Mutating a minibinder against an Alloprevotella HU protein

The target is an HU family DNA-binding protein from Alloprevotella, possibly a single domain of it.

Target sequence: MLKYKLVSRANPRKRNEKQFYAQLTGVQTIKRCDFLSLLEKRSSMSSADVKSFLDALEFELMHRLANGISIRLGDLGSFRATIRSVGAVNKKDYDQRKYIKGVNVRFRPSAKWMREKSKTGELISFETVGKA

Starting binder sequence: SELIRLLRQLRRAARRQDRREMERIARRMERLPLGAPNMEVLRQLPPIDEVRSPEDFQDVAQWSDILIGVVRRLQ

Computed backbone of the complex, before any changes:
């Protein structure tokens, strides 16, 4: 259940017009230890084995992203690295130490779970949280 | 290790889109005497009997490669 509140914002194309927009609220963050506990309950591994397996998997996934390999993670979606760069006027003047400002990791959700709104299997729903 | 050898063979078979060879390798992996962490490695592979599209074969090849690294780090 995604919870939202309504917020008033000026229209970027019509500065004198204000409209109400949904803003996500009530976001919670799961701690790594709590997430590991969930995984332990769903496997035959001990807690130490779950931790070692997840650490190894994280390393292998991060290593491939750092080498420009896109990773499809089942029905969740895919990850890839992108380069954040400023422009150089001439190609010969480009210097990675000055023009590369960082790396981003982009996530693309799979269409399956983002668009799946079947009557019995709806994965995404919304609830307004605010002053009635 | 024998699991790593089979994962390398699976990666190669998946790149060739050779389903029959992939199924043969999968059956061999299921017969290995593995501890719990390495059994979980096998559970992370895409189901071989559900592989249909070229994307599915590529997914098996990718995960075989990832899991080779995982097995090596668990040792």
């Amino acid at each position: 259940m995604l919870k939202y509140k309504l917020v008033s914002r000026a229209n970027p194309r019509k500065r004198n017009e204000k409209q109400f927009y949904a803003q996500l609220t009530g976001v919670q963050t799961i701690k790594r230890c709590d997430f590991l506990s969930l995984l332990e309950k769903r496997s035959s591994m001990s807690s130490a084995d779950v931790k070692s397996f997840l650490d190894a998997l994280e390393f292998e996934l991060m290593h491939r992203l750092a080498n420009g390999i896109s990773i499809r993670l089942g029905d969740l979606g895919s990850f890839r690295a992108t380069i954040r760069s400023v422009g150089a006027v001439n190609k010969k003047d480009y210097d990675q130490r000055k023009y590369i400002k960082g790396v981003n990791v982009r996530f693309r959700p799979s269409a399956k779970w983002m668009r799946e709104k079947s009557k019995t299997g709806e994965l995404i729903s919304f609830e307004t949280v605010g002053k009635a | 290790s024998e699991l790593i050898r089979l994962l390398r063979q699976l990666r190669r078979a998946a790149r060739r889109q050779d389903r029959r060879e992939m199924e043969r390798i999968a059956r061999r992996m299921e017969r290995l005497p593995l501890g719990a962490p390495n059994m979980e490695v096998l559970r992370q592979l895409p189901p071989i009997d559900e592989v249909r599209s070229p994307e599915d074969f590529q997914d098996v090849a990718q995960w075989s490669d990832i899991l080779i690294g995982v097995v090596r780090r668990l040792q």

Every structure and binding outcome described here is predicted by computation, not measured.

The first design carries Glu40Met, and its predicted binding is weaker than that of the starting sequence. Glu40, in the binder's third helix, lies against target Met45 and Phe53. Methionine might seem to suit these nonpolar neighbours, but the mutant cannot be placed reliably on the target, and the contacts do not explain the loss.

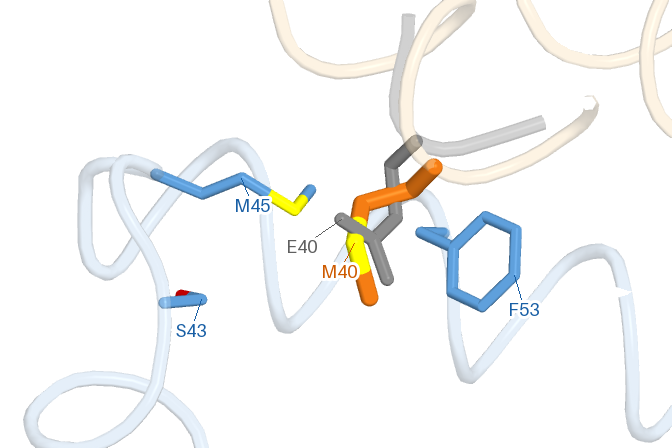
Glu40Met beside target Ser43, Met45 and Phe53, with the old side chain gray, the new one orange and target residues blue. The close-ups each come from a single predicted structure, whose polar contacts are dashed; some don't hold up in repeat predictions, and the text doesn't count them.

Pro37Ala + Val41Ala + Glu55Arg is expected to reduce affinity. In the third helix, Pro37 meets target Asp49 and Val41 meets target Phe53, while Glu55, in the fourth, only grazes target Arg72. The alanines may leave too little surface in contact, but the new complex is uncertain and no single mutation can be blamed.

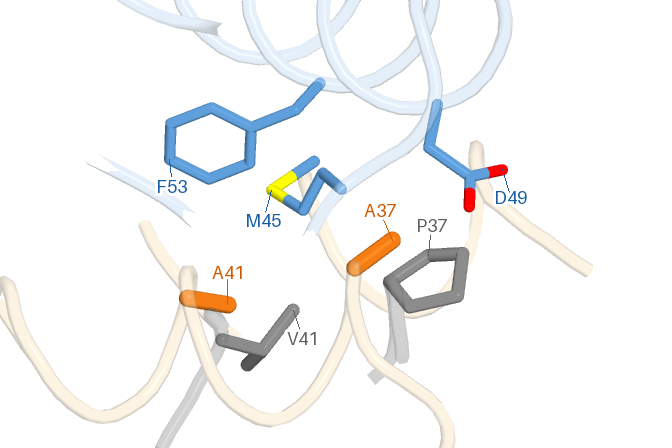
Pro37Ala and Val41Ala near target Met45, Asp49 and Phe53.

With Glu40His + Asp65Asn + Leu74Glu, predicted binding is much weaker, and no dependable complex emerges. Besides altering position 40, this removes the charge behind Asp65's salt bridge to target Arg64. It also puts a carboxylate where Leu74 covers target Ser52 and Phe53. Either could be costly.

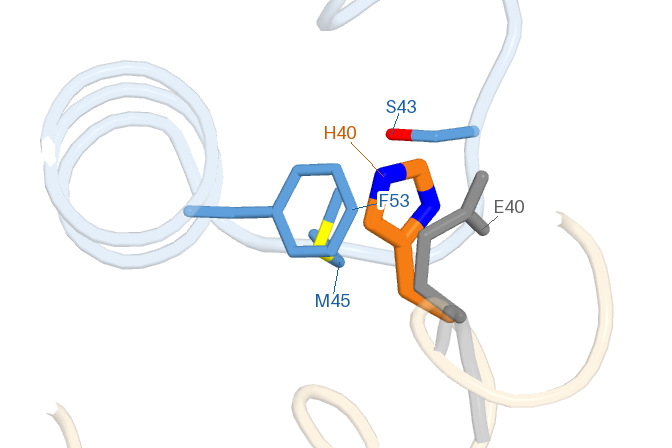
Glu40His overlaid on the parent's pose, near target Ser43, Met45 and Phe53.

Gln62Asn is expected to enhance affinity, and this design becomes the parent sequence. Gln62, in the fourth helix, hydrogen bonds to the backbone of target Ser70, whereas the shorter asparagine only brushes Ile69 and Ser70. Binder Trp63, however, gains contact with target Leu61, so the shorter side chain may let the helix settle closer to the nonpolar surface.

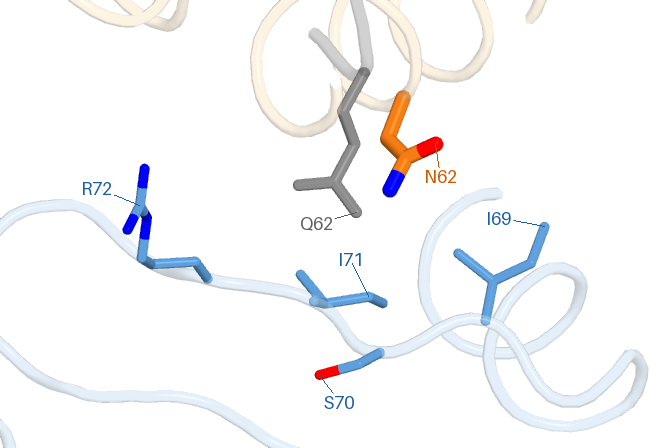
Gln62Asn beside target Ile69, Ser70, Ile71 and Arg72.

The Pro37Asn design is expected to be a weaker binder. Proline here touches target Met45 and Asp49. Asparagine hydrogen bonds to Asp49, and binder Asn62 gains a bond to the target's Ser70 backbone, but both position 37 and binder Ala36 lose Met45. The added hydrogen bonds apparently do not repay the lost nonpolar contact.

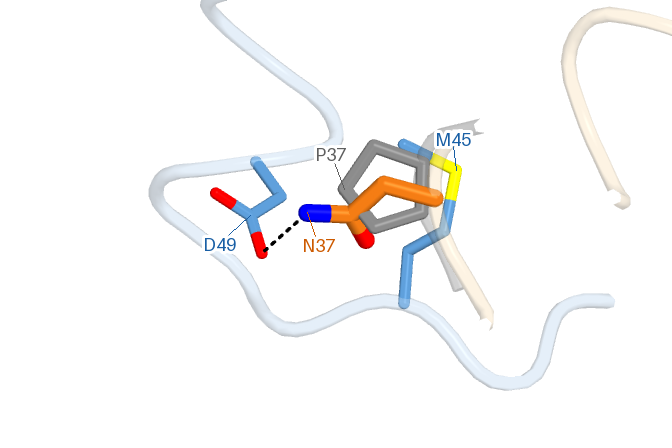
Pro37Asn with target Met45 and Asp49.

Val70Tyr makes predicted binding much weaker. Val70, in the fourth helix, nestles among target Phe53, Ala56, Leu57 and Glu60. The mutant's placement is unresolved, but a site that encloses valine probably has no room for an aromatic ring.

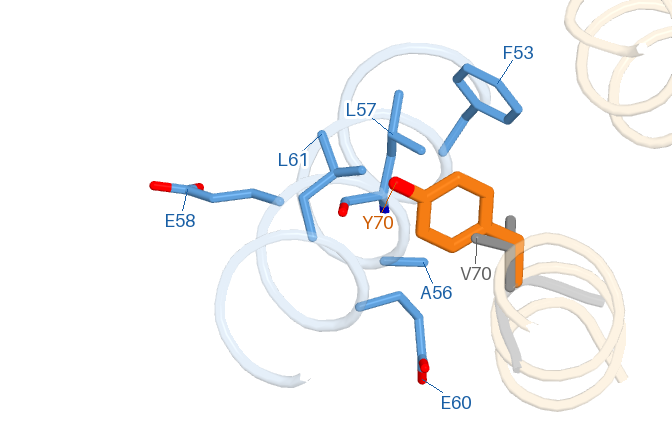
Val70Tyr overlaid on the parent's pose, among target Phe53, Ala56, Leu57 and Glu60.

Trp63Ile is expected to reduce affinity sharply. Trp63 rests against target Leu57, Leu61 and Leu73 and hydrogen bonds to the backbone of Arg72, and the mutant has no clear binding mode. Isoleucine has neither the ring's reach nor its hydrogen bond donor, and with the neighbouring residues unchanged, perhaps nothing compensates.

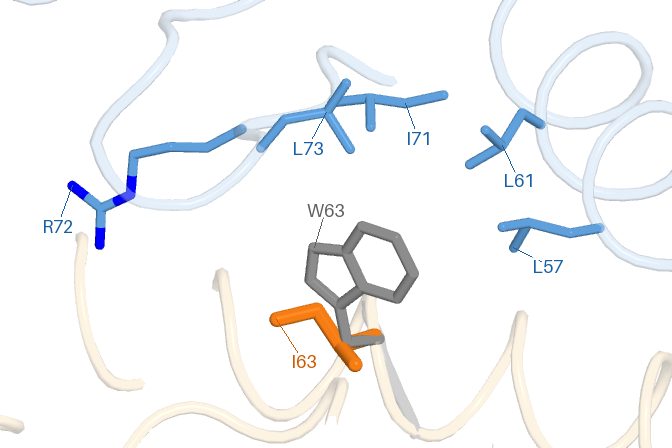
Trp63Ile overlaid on the parent's pose, near target Leu57, Leu61, Arg72 and Leu73.

For Ile66Asn, predicted binding is much weaker, with no reliable docking. Ile66, a turn along from Trp63, contacts target Leu61 and Arg64. A small polar amide is likely a poor partner for the leucine and for the hydrocarbon stem of the arginine.

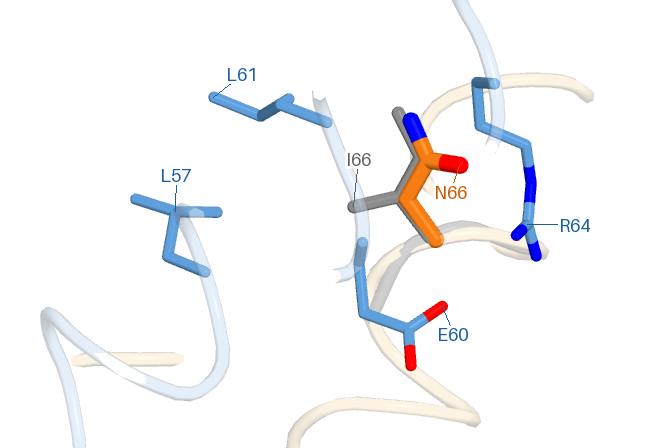
Ile66Asn overlaid on the parent's pose, near target Leu57, Leu61 and Arg64.

Glu40Met + Gly69Arg + Val70Trp is expected to give a far weaker binder. Gly69 only skims target Glu60, and the model cannot show whether arginine would pair with it. Glu40Met is already unfavorable alone, and tryptophan plausibly overfills the Val70 site, as tyrosine seems to.

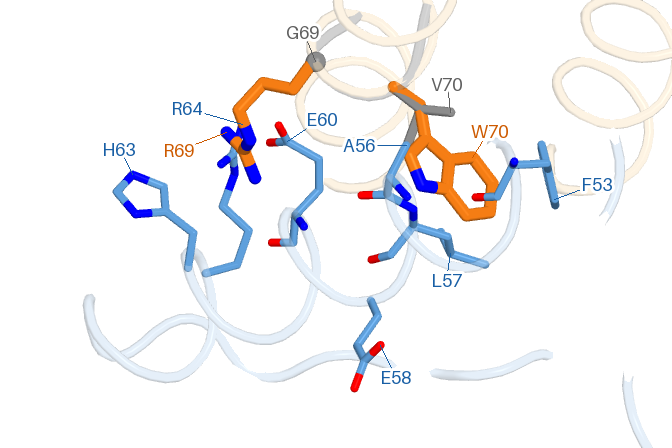
Val70Trp and Gly69Arg overlaid on the parent's pose, near target Phe53, Leu57, Glu60 and Arg64.

Val41Phe + Ile66Tyr + Leu74Tyr is expected to reduce affinity greatly. Binder Val41 and Leu74 both touch target Phe53, and Ile66 touches Leu61 and Arg64. Swapping these aliphatic side chains for rings may crowd the interface, though without a trustworthy structure any clash cannot be located.

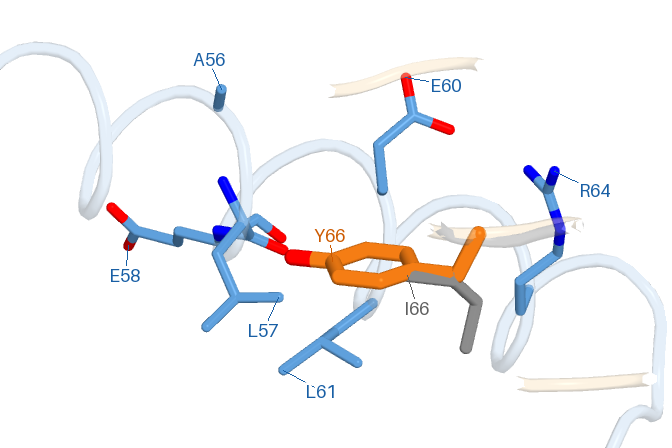
Ile66Tyr overlaid on the parent's pose, near target Leu57, Glu60, Leu61 and Arg64.

Predicted binding for Pro37Gln + Glu40Thr + Gly69Pro is much weaker, and the complex is poorly defined. The first two mutations replace residues that cover target Met45. The third puts proline, which lacks a backbone amide hydrogen, inside the fourth helix, where it could distort the stretch carrying binder Ile66 and Val70.

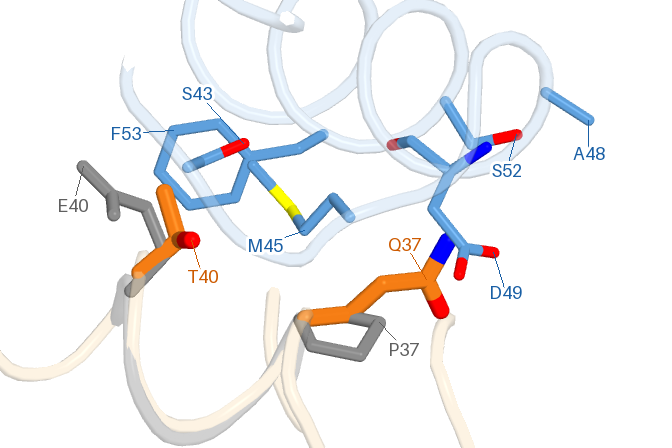
Glu40Thr and Pro37Gln overlaid on the parent's pose, near target Met45, Asp49 and Phe53.

Glu40His, now on its own, is expected to be a much weaker binder. No convincing arrangement replaces the glutamate's contacts with target Met45 and Phe53. Since methionine also does worse here, glutamate's particular mix of flexible stem and charged tip may matter.

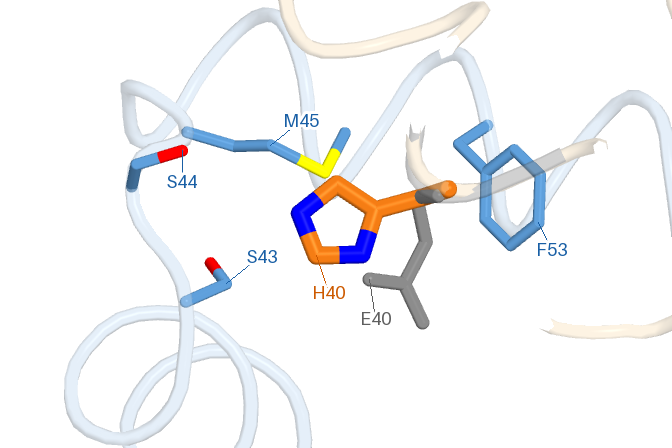
Glu40His beside target Ser43, Ser44, Met45 and Phe53.

Glu55Arg + Trp63Ala + Ile66Leu is expected to enhance affinity greatly, and this design becomes the parent sequence. Ala63 gives up the tryptophan's contacts and merely grazes target Arg72, while Leu66 keeps target Leu61 and Arg64 and adds Glu60 and Ile71. Binder Gln44 gains a backbone-to-backbone hydrogen bond with target Gly74, and binder Pro46 now leans on Arg72. Removing the bulky ring may let the binder reseat with leucine reaching further in, although no mutation is isolated.

The electrostatics do not explain the gain. Binder Asp56 and Asp59 lose their salt bridges to target Arg72, while binder Arg55 and Glu50 sit near like charges, target Arg108 and Asp75 respectively.

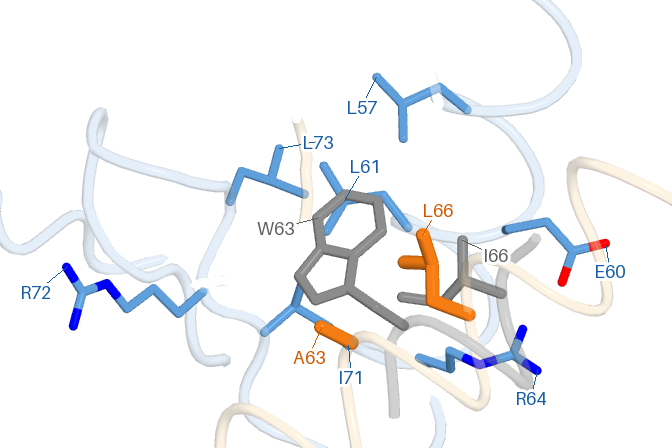
Ile66Leu and Trp63Ala among target Leu57, Leu61, Arg64, Ile71 and Arg72.

With Arg55Glu + Asn62Gln + Leu66Ile, predicted binding is much weaker and the binder's position is uncertain. In the parent sequence, Asn62 touches target Ile69 and hydrogen bonds to the Ser70 backbone, and Leu66 reaches Ile71. These reversions leave Ala63 as the only difference from the start, suggesting that the alanine needs at least one of the accompanying mutations.

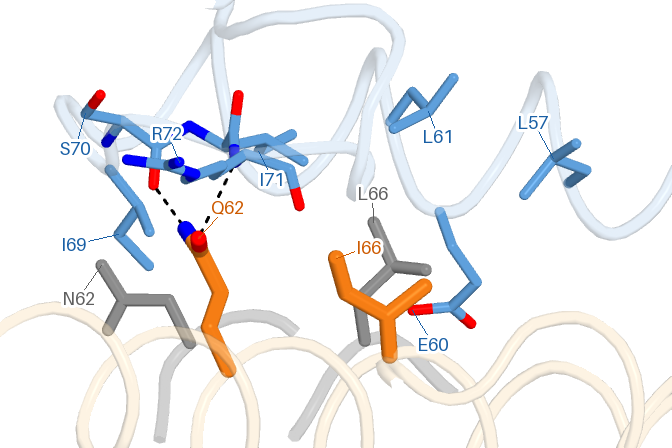
Leu66Ile and Asn62Gln near target Leu61, Ile69, Ser70 and Ile71.

Gln44Glu + Pro46Gly + Arg55Glu is expected to reduce affinity substantially, and gives no credible complex. Glutamate adds charge where Gln44 meets target Phe53, and glycine removes the ring that touches target Arg72 while probably loosening the binder's loop. Any relief of repulsion between position 55 and target Arg108 does not rescue the design.

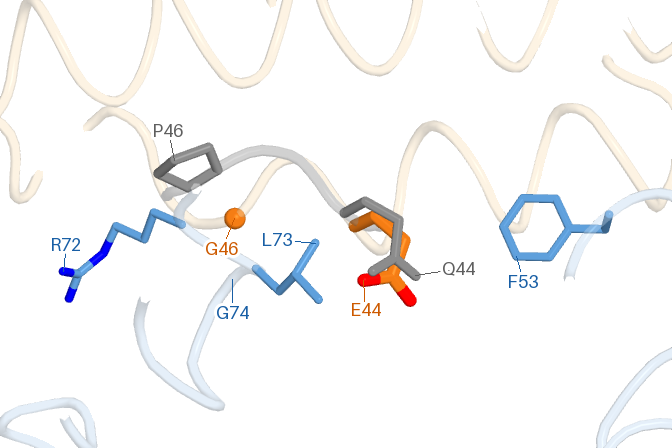
Gln44Glu and Pro46Gly near target Phe53, Arg72 and Gly74.

Gly69Met leaves predicted binding about the same, so the parent sequence stays. Methionine lies against target Glu60, which glycine hardly reaches, and binder Glu50 makes added contact with target Lys112. Position 69 seems to be at the rim, where extra contact earns little.

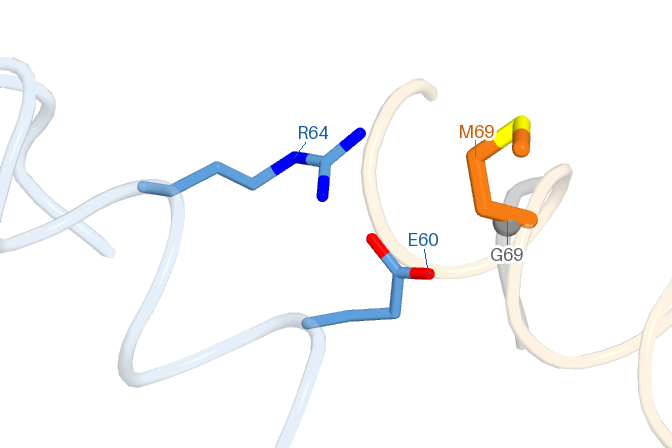
Gly69Met beside target Glu60 and Arg64.

The Leu45Met + Arg55Glu + Leu66Gln design is expected to be a far weaker binder. Leu45, in the binder's loop, has only glancing contact with target Gly74, whereas Leu66 is central. Placing an amide against target Leu61 and Ile71 is a likely cost, echoing Ile66Asn, but the unresolved complex cannot separate the mutations.

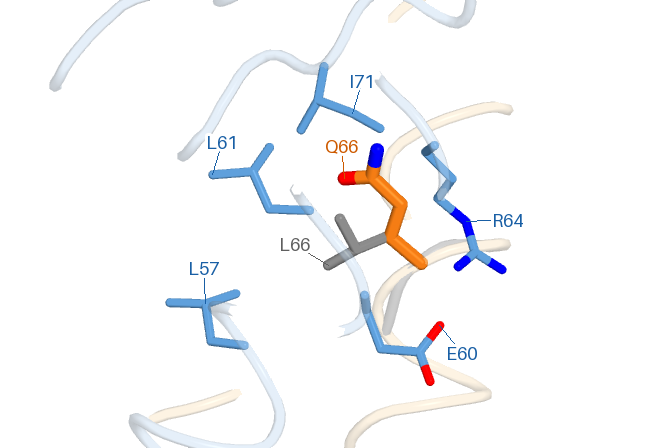
Leu66Gln overlaid on the parent's pose, near target Glu60, Leu61, Arg64 and Ile71.

For Gln44Ser + Glu50His + Leu66Glu, predicted binding is much weaker, again without a settled structure. Serine shortens the side chain touching target Phe53, and histidine cannot keep the loop's Glu50 salt bridge to target Lys112. Glutamate at 66 would bring charge into a largely nonpolar site beside target Glu60. All could contribute.

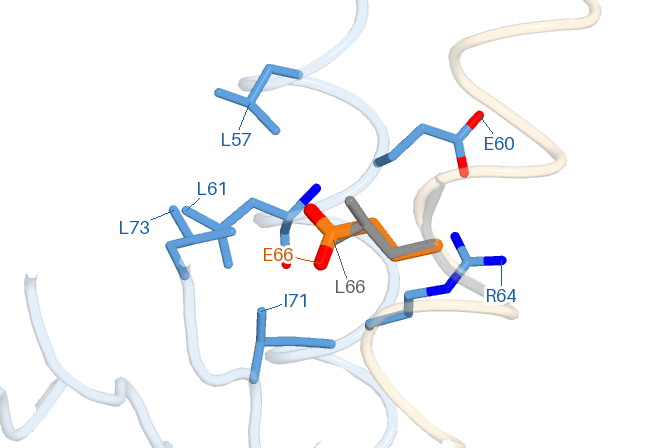
Leu66Glu overlaid on the parent's pose, near target Glu60, Leu61, Arg64 and Ile71.

Arg43Tyr + Leu45Ile + Pro46His is expected to reduce affinity markedly. Binder Arg43 and Leu45 scarcely reach target Gly74, but they flank Gln44, whose backbone bonds to it, and Pro46 rests on target Arg72. The mutations may reshape this turn out of the third helix, though the modelled complex is too uncertain to say.

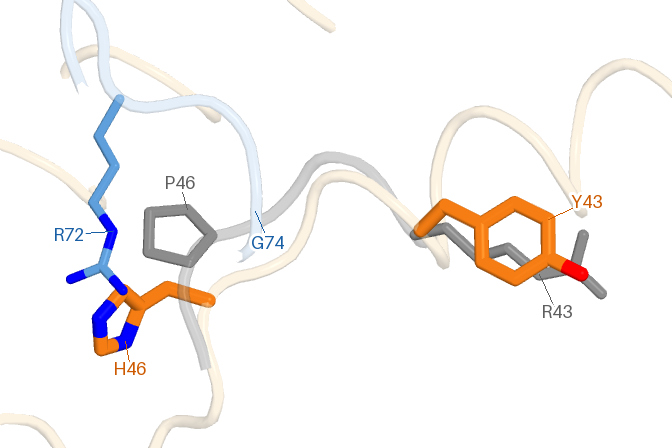
Pro46His and Arg43Tyr overlaid on the parent's pose, near target Arg72 and Gly74.

The best design overall carries Glu55Arg + Gln62Asn + Trp63Ala + Ile66Leu. It is expected to be a much stronger binder than the starting sequence, and its interface is modelled with confidence.

Final binder sequence: SELIRLLRQLRRAARRQDRREMERIARRMERLPLGAPNMEVLRQLPPIDEVRSPRDFQDVANASDLLIGVVRRLQ

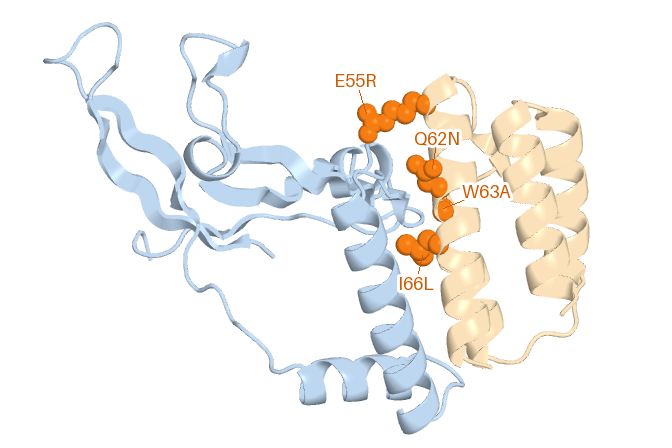
The final complex, with the target pale blue, the binder pale orange and side chains that differ from the start as orange spheres.

The predictions favor a binder that covers the target's nonpolar surface around Phe53, Leu57, Leu61 and Ile71 with moderately sized aliphatic side chains: leucine at binder position 66, valine at 70, and Val41 and Leu74 against Phe53. They favor proline at 37 and glutamate at 40 over target Met45, and asparagine at 62 beside the target's Ser70 backbone. Alanine at 63 is favored only in the company of Arg55, Asn62 and Leu66.

Around this core, the favored design keeps Gln44 and Pro46 against target Gly74 and Arg72, along with salt bridges from binder Glu50, Asp65 and Arg73 to target Lys112, Arg64 and Glu60 respectively, though none of these is tested alone. Position 69 accepts glycine or methionine. The predictions argue against polar or charged residues at 66, aromatic rings at 70, replacing Glu40, shrinking Trp63 by itself, and trading nonpolar contact at 37 for a hydrogen bond.